Mutating an antibody against a phage helix-turn-helix protein

The antibody covers a surface of helix, strand and loop, where a tryptophan and several aliphatic side chains lie among arginines and a glutamate. This surface belongs to a helix-turn-helix DNA binding domain protein from Caudoviricetes.

Target: MSDIYVKPRTASVTLRCDKCGTGWESDLYRPERWGDEVKAAQPAFDAGWTLYVAARGRRVYCPHHRPTVPMRLLHGTPNRG

Starting antibody Fv: VH: QVQLVQSGAEVKKPGSSVKVSCKASGGSSINGLTSWVRQAPGQGLEWMGWIIPLFNFENYAQKFQGRVIITADESSNTAYMELNSLKSEDTAVYYCAKIDDRKQKSYLSSLNVELDIWGQGTMVTVSS VL: DIVLTQTPLSLPVSLGDQASISCRSSQSLLLDDGNNSLHWYLQKPGQSPKLLIYKASNRASGVPDRFSGSGSGTDFTLKISRVEAEDLGVYFCSQSNLALPMTFGAGTKLELK

The predicted pose of the binder on its target:
Amino acid sequence: MSDIYVKPRTASVTLRCDKCGTGWESDLYRPERWGDEVKAAQPAFDAGWTLYVAARGRRVYCPHHRPTVPMRLLHGTPNRG
Amino acid sequence: QVQLVQSGAEVKKPGSSVKVSCKASGGSSINGLTSWVRQAPGQGLEWMGWIIPLFNFENYAQKFQGRVIITADESSNTAYMELNSLKSEDTAVYYCAKIDDRKQKSYLSSLNVELDIWGQGTMVTVSS
Amino acid sequence: DIVLTQTPLSLPVSLGDQASISCRSSQSLLLDDGNNSLHWYLQKPGQSPKLLIYKASNRASGVPDRFSGSGSGTDFTLKISRVEAEDLGVYFCSQSNLALPMTFGAGTKLELK
């Protein structure tokens, strides 16, 4: 095949708190394999964002909020106390 | 070509343990979700548990809680299922199965777990 | 745990027949994103299960268009428009949601009359 230029695909991850609606957006990254979106969002999780799983969907919370019903934590570290 | 290759058949005595391996190759990462499902002779499929190594997240069927340990080793791209305190009722073919992580690139937005890639199965026979 | 009830458990057919298999869930499988967490697998004799239909109605790669899935919520159907010999085996519906224990229906054996 002669000259084929494929533009790199880039994306960002957007999180929105399910309690207050506060948003967070990652830097641009290249989604090449599973796990790349988690890596791109890691700064949010390091800052206290949390990801939970519920029966019908996932729930995301900013550092100031947590679920009001029992849910299983998938990623992140909830604030102490 | 993505493949899951499992360890060979085993014959075990009651009270012992078995550890079945499941090696992913062909570009699939063990860091994604791997599920373990068994099938007793002439019976249906029974889910045992799954692991998502990227999240350090495990889930076990209540029936196997306390007897099954599912692990993964990223360096060898291999998942393991260990079943302890074996009984004759544990005689079954044990399968590992994965989502196709080359097709599914996001777990932050989806809960669906469709198992697209299956190992060949490992027969474990428990007899005295 | 979510219970999946398949009917029939045995489905004798002649080649060329249409076949229809039902799967009913004890709870809704409809997720917030509009997808159902219901999947269909085929296990041919002596083989591992293979994904046939995912998210109720999407054919997996390489699955012929004579297979179709439908339904939402609690009631799901798998149809085969013209049964071929390679379609014989056991069909399982499954619900698999990351948040819940995965469960399977008991299976439907598609076999020649």

Antibody residues are marked HC (heavy chain) or LC (light chain) and numbered sequentially along each chain; unmarked residues are the target's. All structures and outcomes here are computed predictions, not measurements. Each trial alters the working design, the best so far, and is compared with it.

Q: HC Leu108 in CDR-H3 touches Glu37 and Val38, with a backbone hydrogen bond to Glu37, and LC Leu31 in CDR-L1 rests on Arg56. What does HC L108M + LC L31W do?

A: Predicted affinity is about the same, so neither is kept. The methionine also reaches Ala41 and Phe45, and its backbone bond moves to Arg58. The tryptophan adds Ala55, while LC Asp32 stops packing against Arg56. Wider contact alone is evidently not enough.

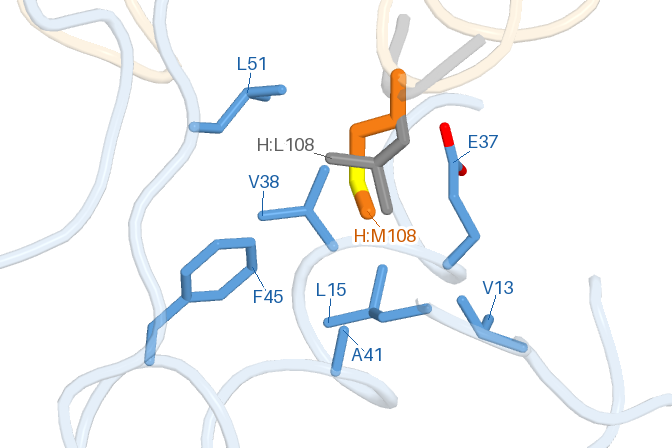
HC L108M near Glu37, Val38, Ala41 and Phe45, with the old side chain gray, the new one orange and target residues blue. Only one of the repeated predictions is pictured each time, with dashes for its possible hydrogen bonds; a bond that most other predictions lack is treated as absent in the text.

Q: LC Asp32 in CDR-L1 forms a salt bridge with Arg59 and lies against Arg56, bonding backbone to backbone. How does LC D32Y fare?

A: Predicted binding hardly changes, and aspartate stays. Tyrosine gives up the salt bridge but retains both Arg56 interactions, suggesting that the charge pair is replaceable.

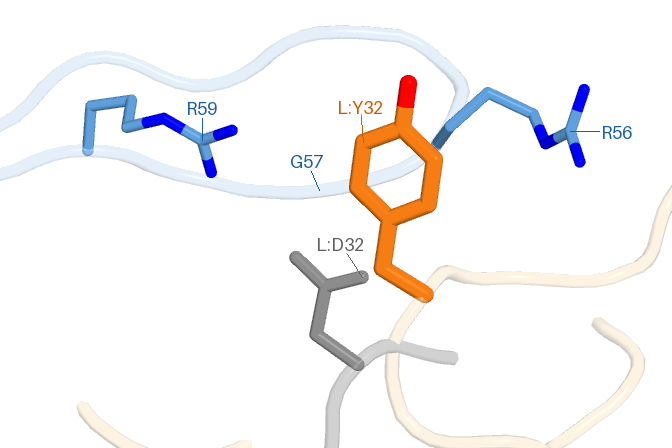
LC D32Y beside Arg56, Gly57 and Arg59.

Q: LC Leu98 in CDR-L3 contacts Leu74. What follows from LC L98I?

A: This variant is predicted to bind more tightly and becomes the working design. Isoleucine touches the same Leu74, so the contacts do not explain the gain; its branching may simply fit better.

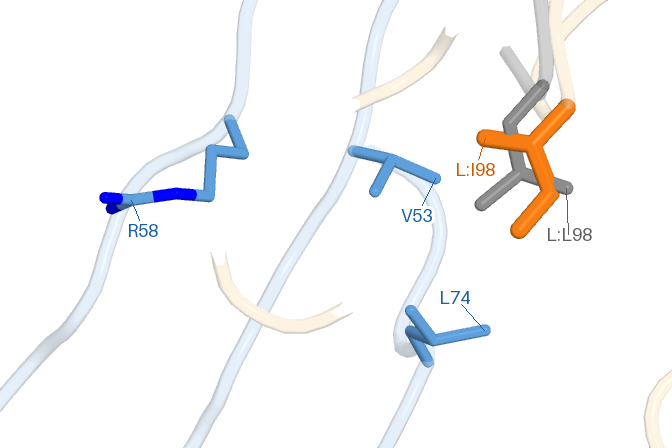
LC L98I with Val53, Arg58 and Leu74.

Q: HC Tyr107 in CDR-H3 leans on Trp34 and makes a backbone hydrogen bond to Glu37. What happens with HC Y107R?

A: The two are roughly level by the score, and tyrosine remains. Arginine preserves the backbone bond but leaves Trp34, so an aromatic ring seems optional here.

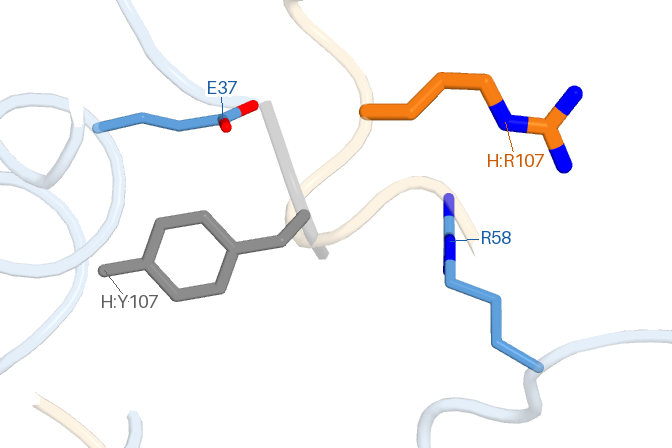
HC Y107R near Glu37 and Arg58, with the old binder laid onto the new pose.

Q: In CDR-H3, HC Ser109 grazes Glu37 and Arg58, while HC Leu111 sits against Val53, Arg56 and Gly57. What comes of HC S109R + L111Y?

A: Predicted affinity is lower, and the pair is dropped. The new arginine presses against Arg58, bringing positive charges together. The tyrosine touches Val53, Gly57 and Arg58 and hydrogen-bonds to the Gly57 backbone. Repulsion or ring bulk could be responsible; this trial cannot separate them.

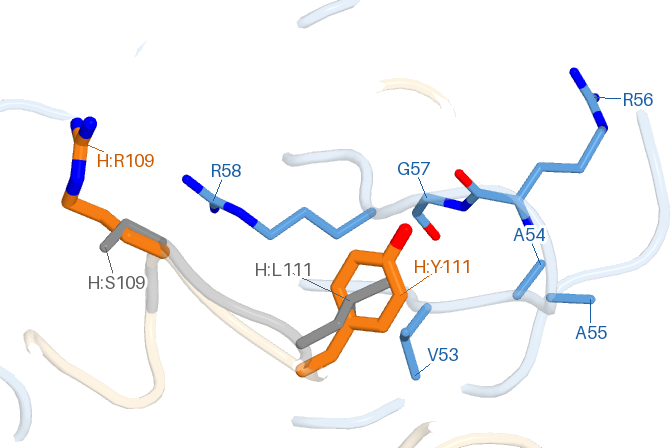
HC S109R + L111Y along the target stretch from Val53 to Arg58.

Q: HC Phe55 in CDR-H2 covers Val38, Leu74 and His75. How does HC F55N compare?

A: There is no clear predicted gain or loss, so phenylalanine stays. Asparagine trades that packing for a hydrogen bond to the Leu74 backbone. HC Leu54 also picks up Lys39, and HC Tyr107 reaches Leu51 and Leu74, which may help compensate.

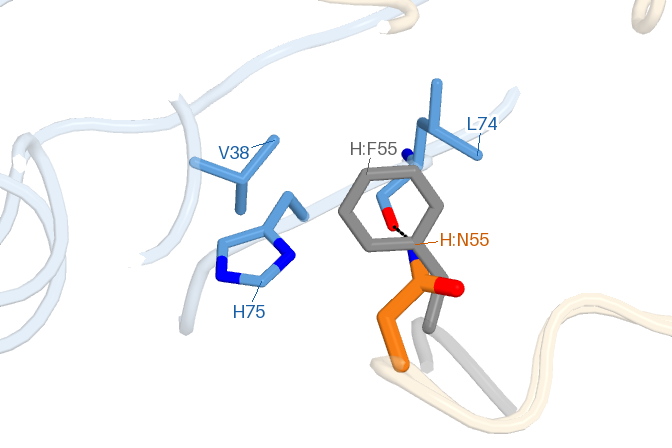
HC F55N beside Val38, Leu74 and His75.

Q: LC Ile98 rests against Leu74. What is the effect of LC I98T?

A: Predicted binding is weaker, and isoleucine is retained. Threonine hydrogen-bonds to Arg58 but leaves Leu74, while HC Leu54 loses Val38 and HC Leu108 loses Phe45. The polar bond probably cannot repay the lost nonpolar packing.

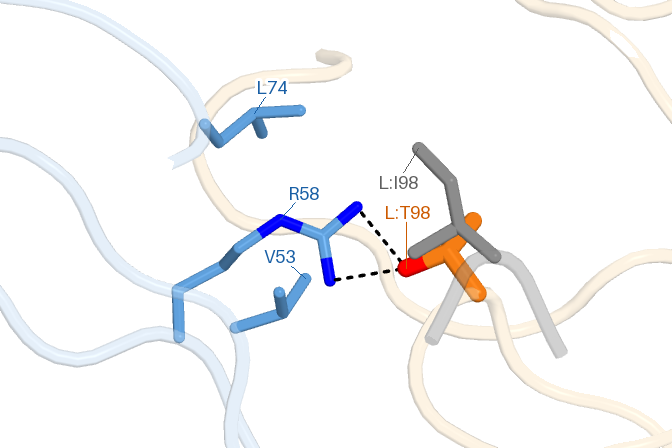
LC I98T with Val53, Arg58 and Leu74.

Q: In CDR-H3, HC Lys105 only brushes Pro31, Glu32, Trp34 and Gly35, as HC Ser109 does Glu37 and Arg58. What does HC K105P + S109G do?

A: The pair brings a predicted gain and joins the working design. Proline makes a backbone hydrogen bond to Trp34, HC Ser106 gains one to Glu37, and glycine scarcely meets Arg58. Proline restricts a backbone and glycine frees it, so together they may reshape the loop favorably, though neither can be credited alone.

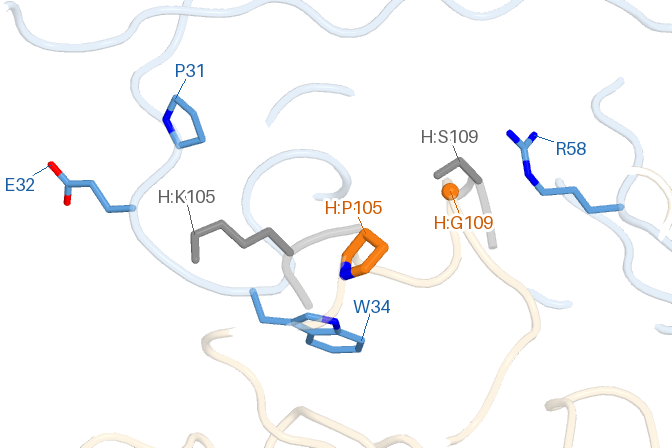
HC K105P + S109G with Pro31, Glu32, Trp34 and Arg58.

Q: HC Gly32 in CDR-H1 makes only marginal contact with Trp34. How does HC G32L fare?

A: It is predicted to bind far more weakly and is discarded. Leucine settles against Trp34, but HC Leu54 loses that ring, and HC Ser106 loses its packing and backbone bond with Glu37. Although HC Tyr107 gains Val38, the added bulk appears to dislodge neighboring loops.

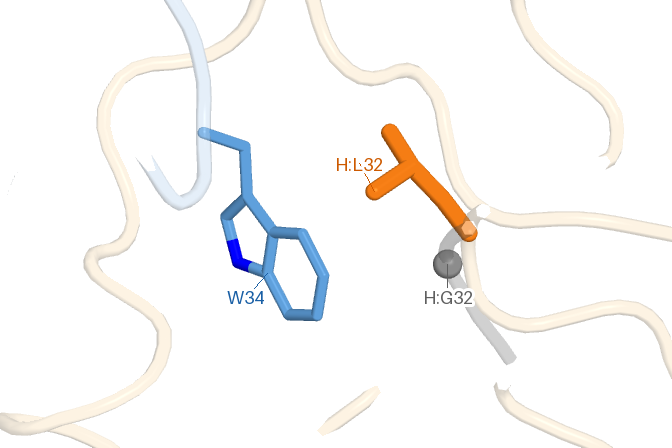
HC G32L next to Trp34.

Q: HC Phe57 in CDR-H2 lies on Arg72 and Leu74. HC Leu108 now touches Glu37, Val38 and Phe45, with a backbone bond to Arg58. What follows from HC F57W + L108K?

A: The predicted loss is large, and both are rejected. The complex cannot be modelled reliably, so no new contacts can be read. Burying lysine's charge near Val38 and Phe45 is a plausible cause, but so is crowding by tryptophan.

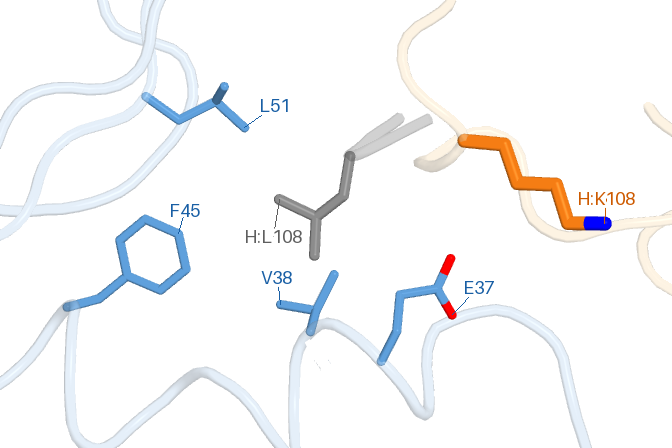
HC L108K laid onto the earlier design's pose, near Glu37, Val38, Phe45 and Leu51.

Q: HC Leu111 contacts Val53 and Gly57. What does HC L111Y do by itself?

A: It is inferior by the score, so leucine stays. Tyrosine keeps Gly57 and hydrogen-bonds to the Arg56 backbone, but loses Val53. The ring probably fits this spot less well than a compact aliphatic group.

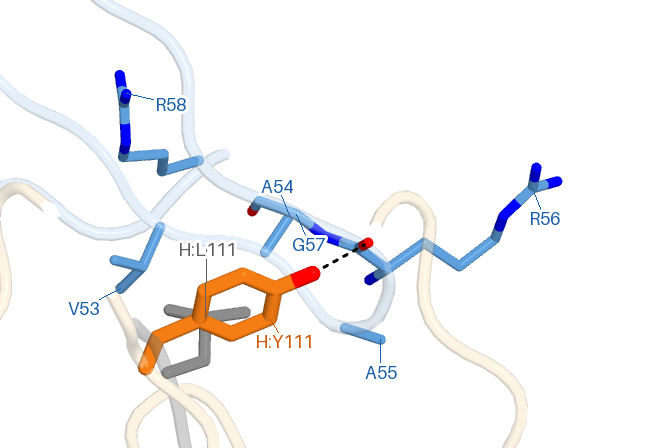
HC L111Y beside Val53, Arg56 and Gly57.

Q: HC Asp101 and HC Tyr107, both in CDR-H3, lie against Trp34. What happens with HC D101E + Y107L?

A: Predicted affinity is higher, and both mutations are carried forward. Glutamate still touches Trp34. Leucine makes a backbone bond to Glu37 and contacts Glu37, Val38 and Phe45, while HC Ser106 stops packing against Glu37 and HC Leu108 leaves Glu37 and Phe45. Leucine may suit this largely nonpolar patch, but the longer acid could also contribute.

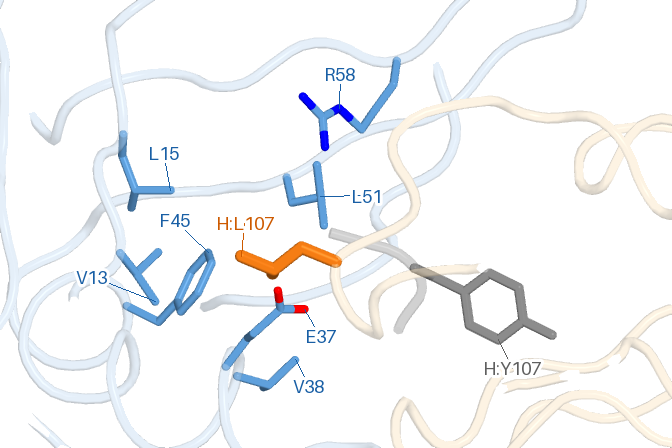
HC Y107L with Glu37, Val38, Phe45 and nearby target residues.

Q: HC Pro105 now has just glancing contact with Trp34 and Glu37. How does HC P105I compare?

A: The result is a predicted loss, and proline remains. Isoleucine reaches Pro31, Glu32 and Arg33, and other contacts form at Arg33 and Trp34. However, HC Gln104 loses its backbone bond to Trp34, HC Ser106 leaves that ring, and LC Ile98 leaves Val53. Proline's value likely lies in shaping the loop.

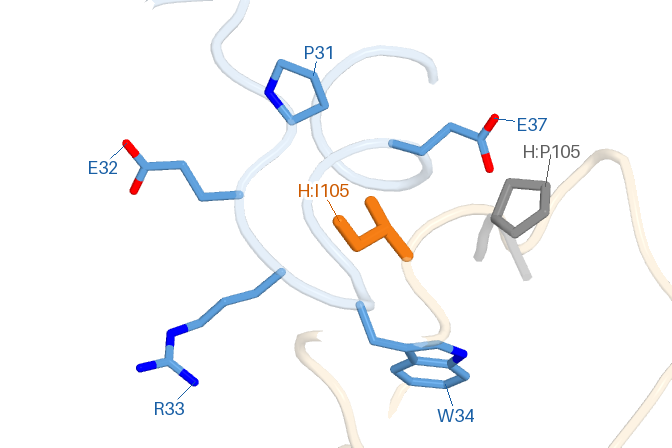
HC P105I near Pro31, Glu32, Arg33 and Trp34.

Q: HC Leu111 still rests on Val53 and Gly57. What comes of HC L111F?

A: Predicted binding is weaker, leaving the working design unchanged. Phenylalanine keeps both contacts and adds Ala55, yet HC Leu54 loses Val38 and HC Ser106 loses Trp34. Taken with tyrosine's result, this points to ring size or shape more than to the hydroxyl.

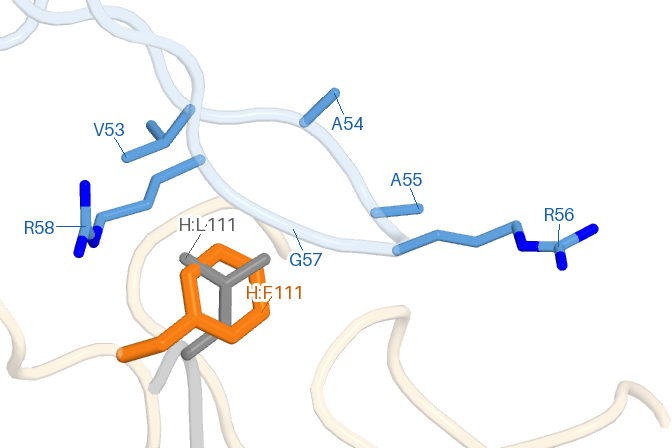
HC L111F beside Val53, Ala55 and Gly57.

Q: HC Gly109 lies just within reach of Arg58. What is the effect of HC G109H?

A: It is superior by the score and is kept. Histidine hydrogen-bonds to Glu37. HC Arg102 gains contact with Ile4 and a backbone bond with Tyr5, and HC Pro105 meets Tyr5, though HC Ser106 leaves Trp34. A mostly neutral hydrogen-bond donor may suit a site near both Glu37 and Arg58, and the new N-terminal contacts may help too.

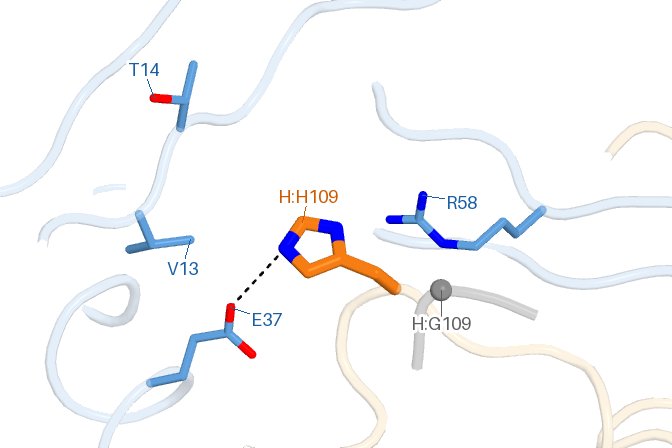
HC G109H with Val13, Thr14, Glu37 and Arg58.

The best design overall carries HC D101E + K105P + Y107L + S109H and LC L98I. It is predicted to bind much more tightly than the start, and its interface is modelled with confidence.

Final design: VH: QVQLVQSGAEVKKPGSSVKVSCKASGGSSINGLTSWVRQAPGQGLEWMGWIIPLFNFENYAQKFQGRVIITADESSNTAYMELNSLKSEDTAVYYCAKIDERKQPSLLHSLNVELDIWGQGTMVTVSS VL: DIVLTQTPLSLPVSLGDQASISCRSSQSLLLDDGNNSLHWYLQKPGQSPKLLIYKASNRASGVPDRFSGSGSGTDFTLKISRVEAEDLGVYFCSQSNIALPMTFGAGTKLELK

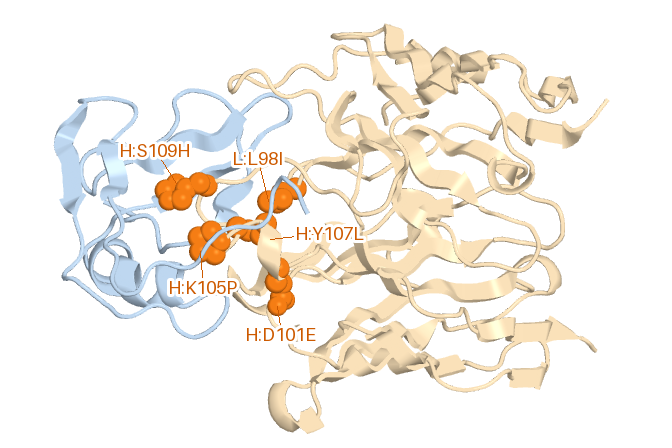
The final complex, with the target pale blue, the binder pale orange and side chains that differ from the start as orange spheres.

The predictions favor nonpolar cover over Trp34, Val38, Phe45, Val53 and Leu74, supplied by leucines at HC 54, 107, 108 and 111 and phenylalanines at HC 55 and 57, though HC 55 tolerates asparagine. At LC 98 they prefer isoleucine to leucine or threonine, even though it is not a main contact in the final model.

In CDR-H3 they favor proline at HC 105 and histidine at HC 109, which joins HC Ser106 in hydrogen-bonding to Glu37. HC Glu101 and HC Leu107 are supported only as a pair. Polar contacts from HC Glu58 and HC Asn59 to Arg72, and from LC Asn97 to Ala55, are present at start and finish but untested, while the LC Asp32 salt bridge appears dispensable.

The predictions disfavor bulk at HC 32, aromatic rings at HC 111 and a small polar residue at LC 98. Positive charge at HC 108 or 109 and tryptophan at HC 57 are also suspect, although each is seen only alongside another mutation.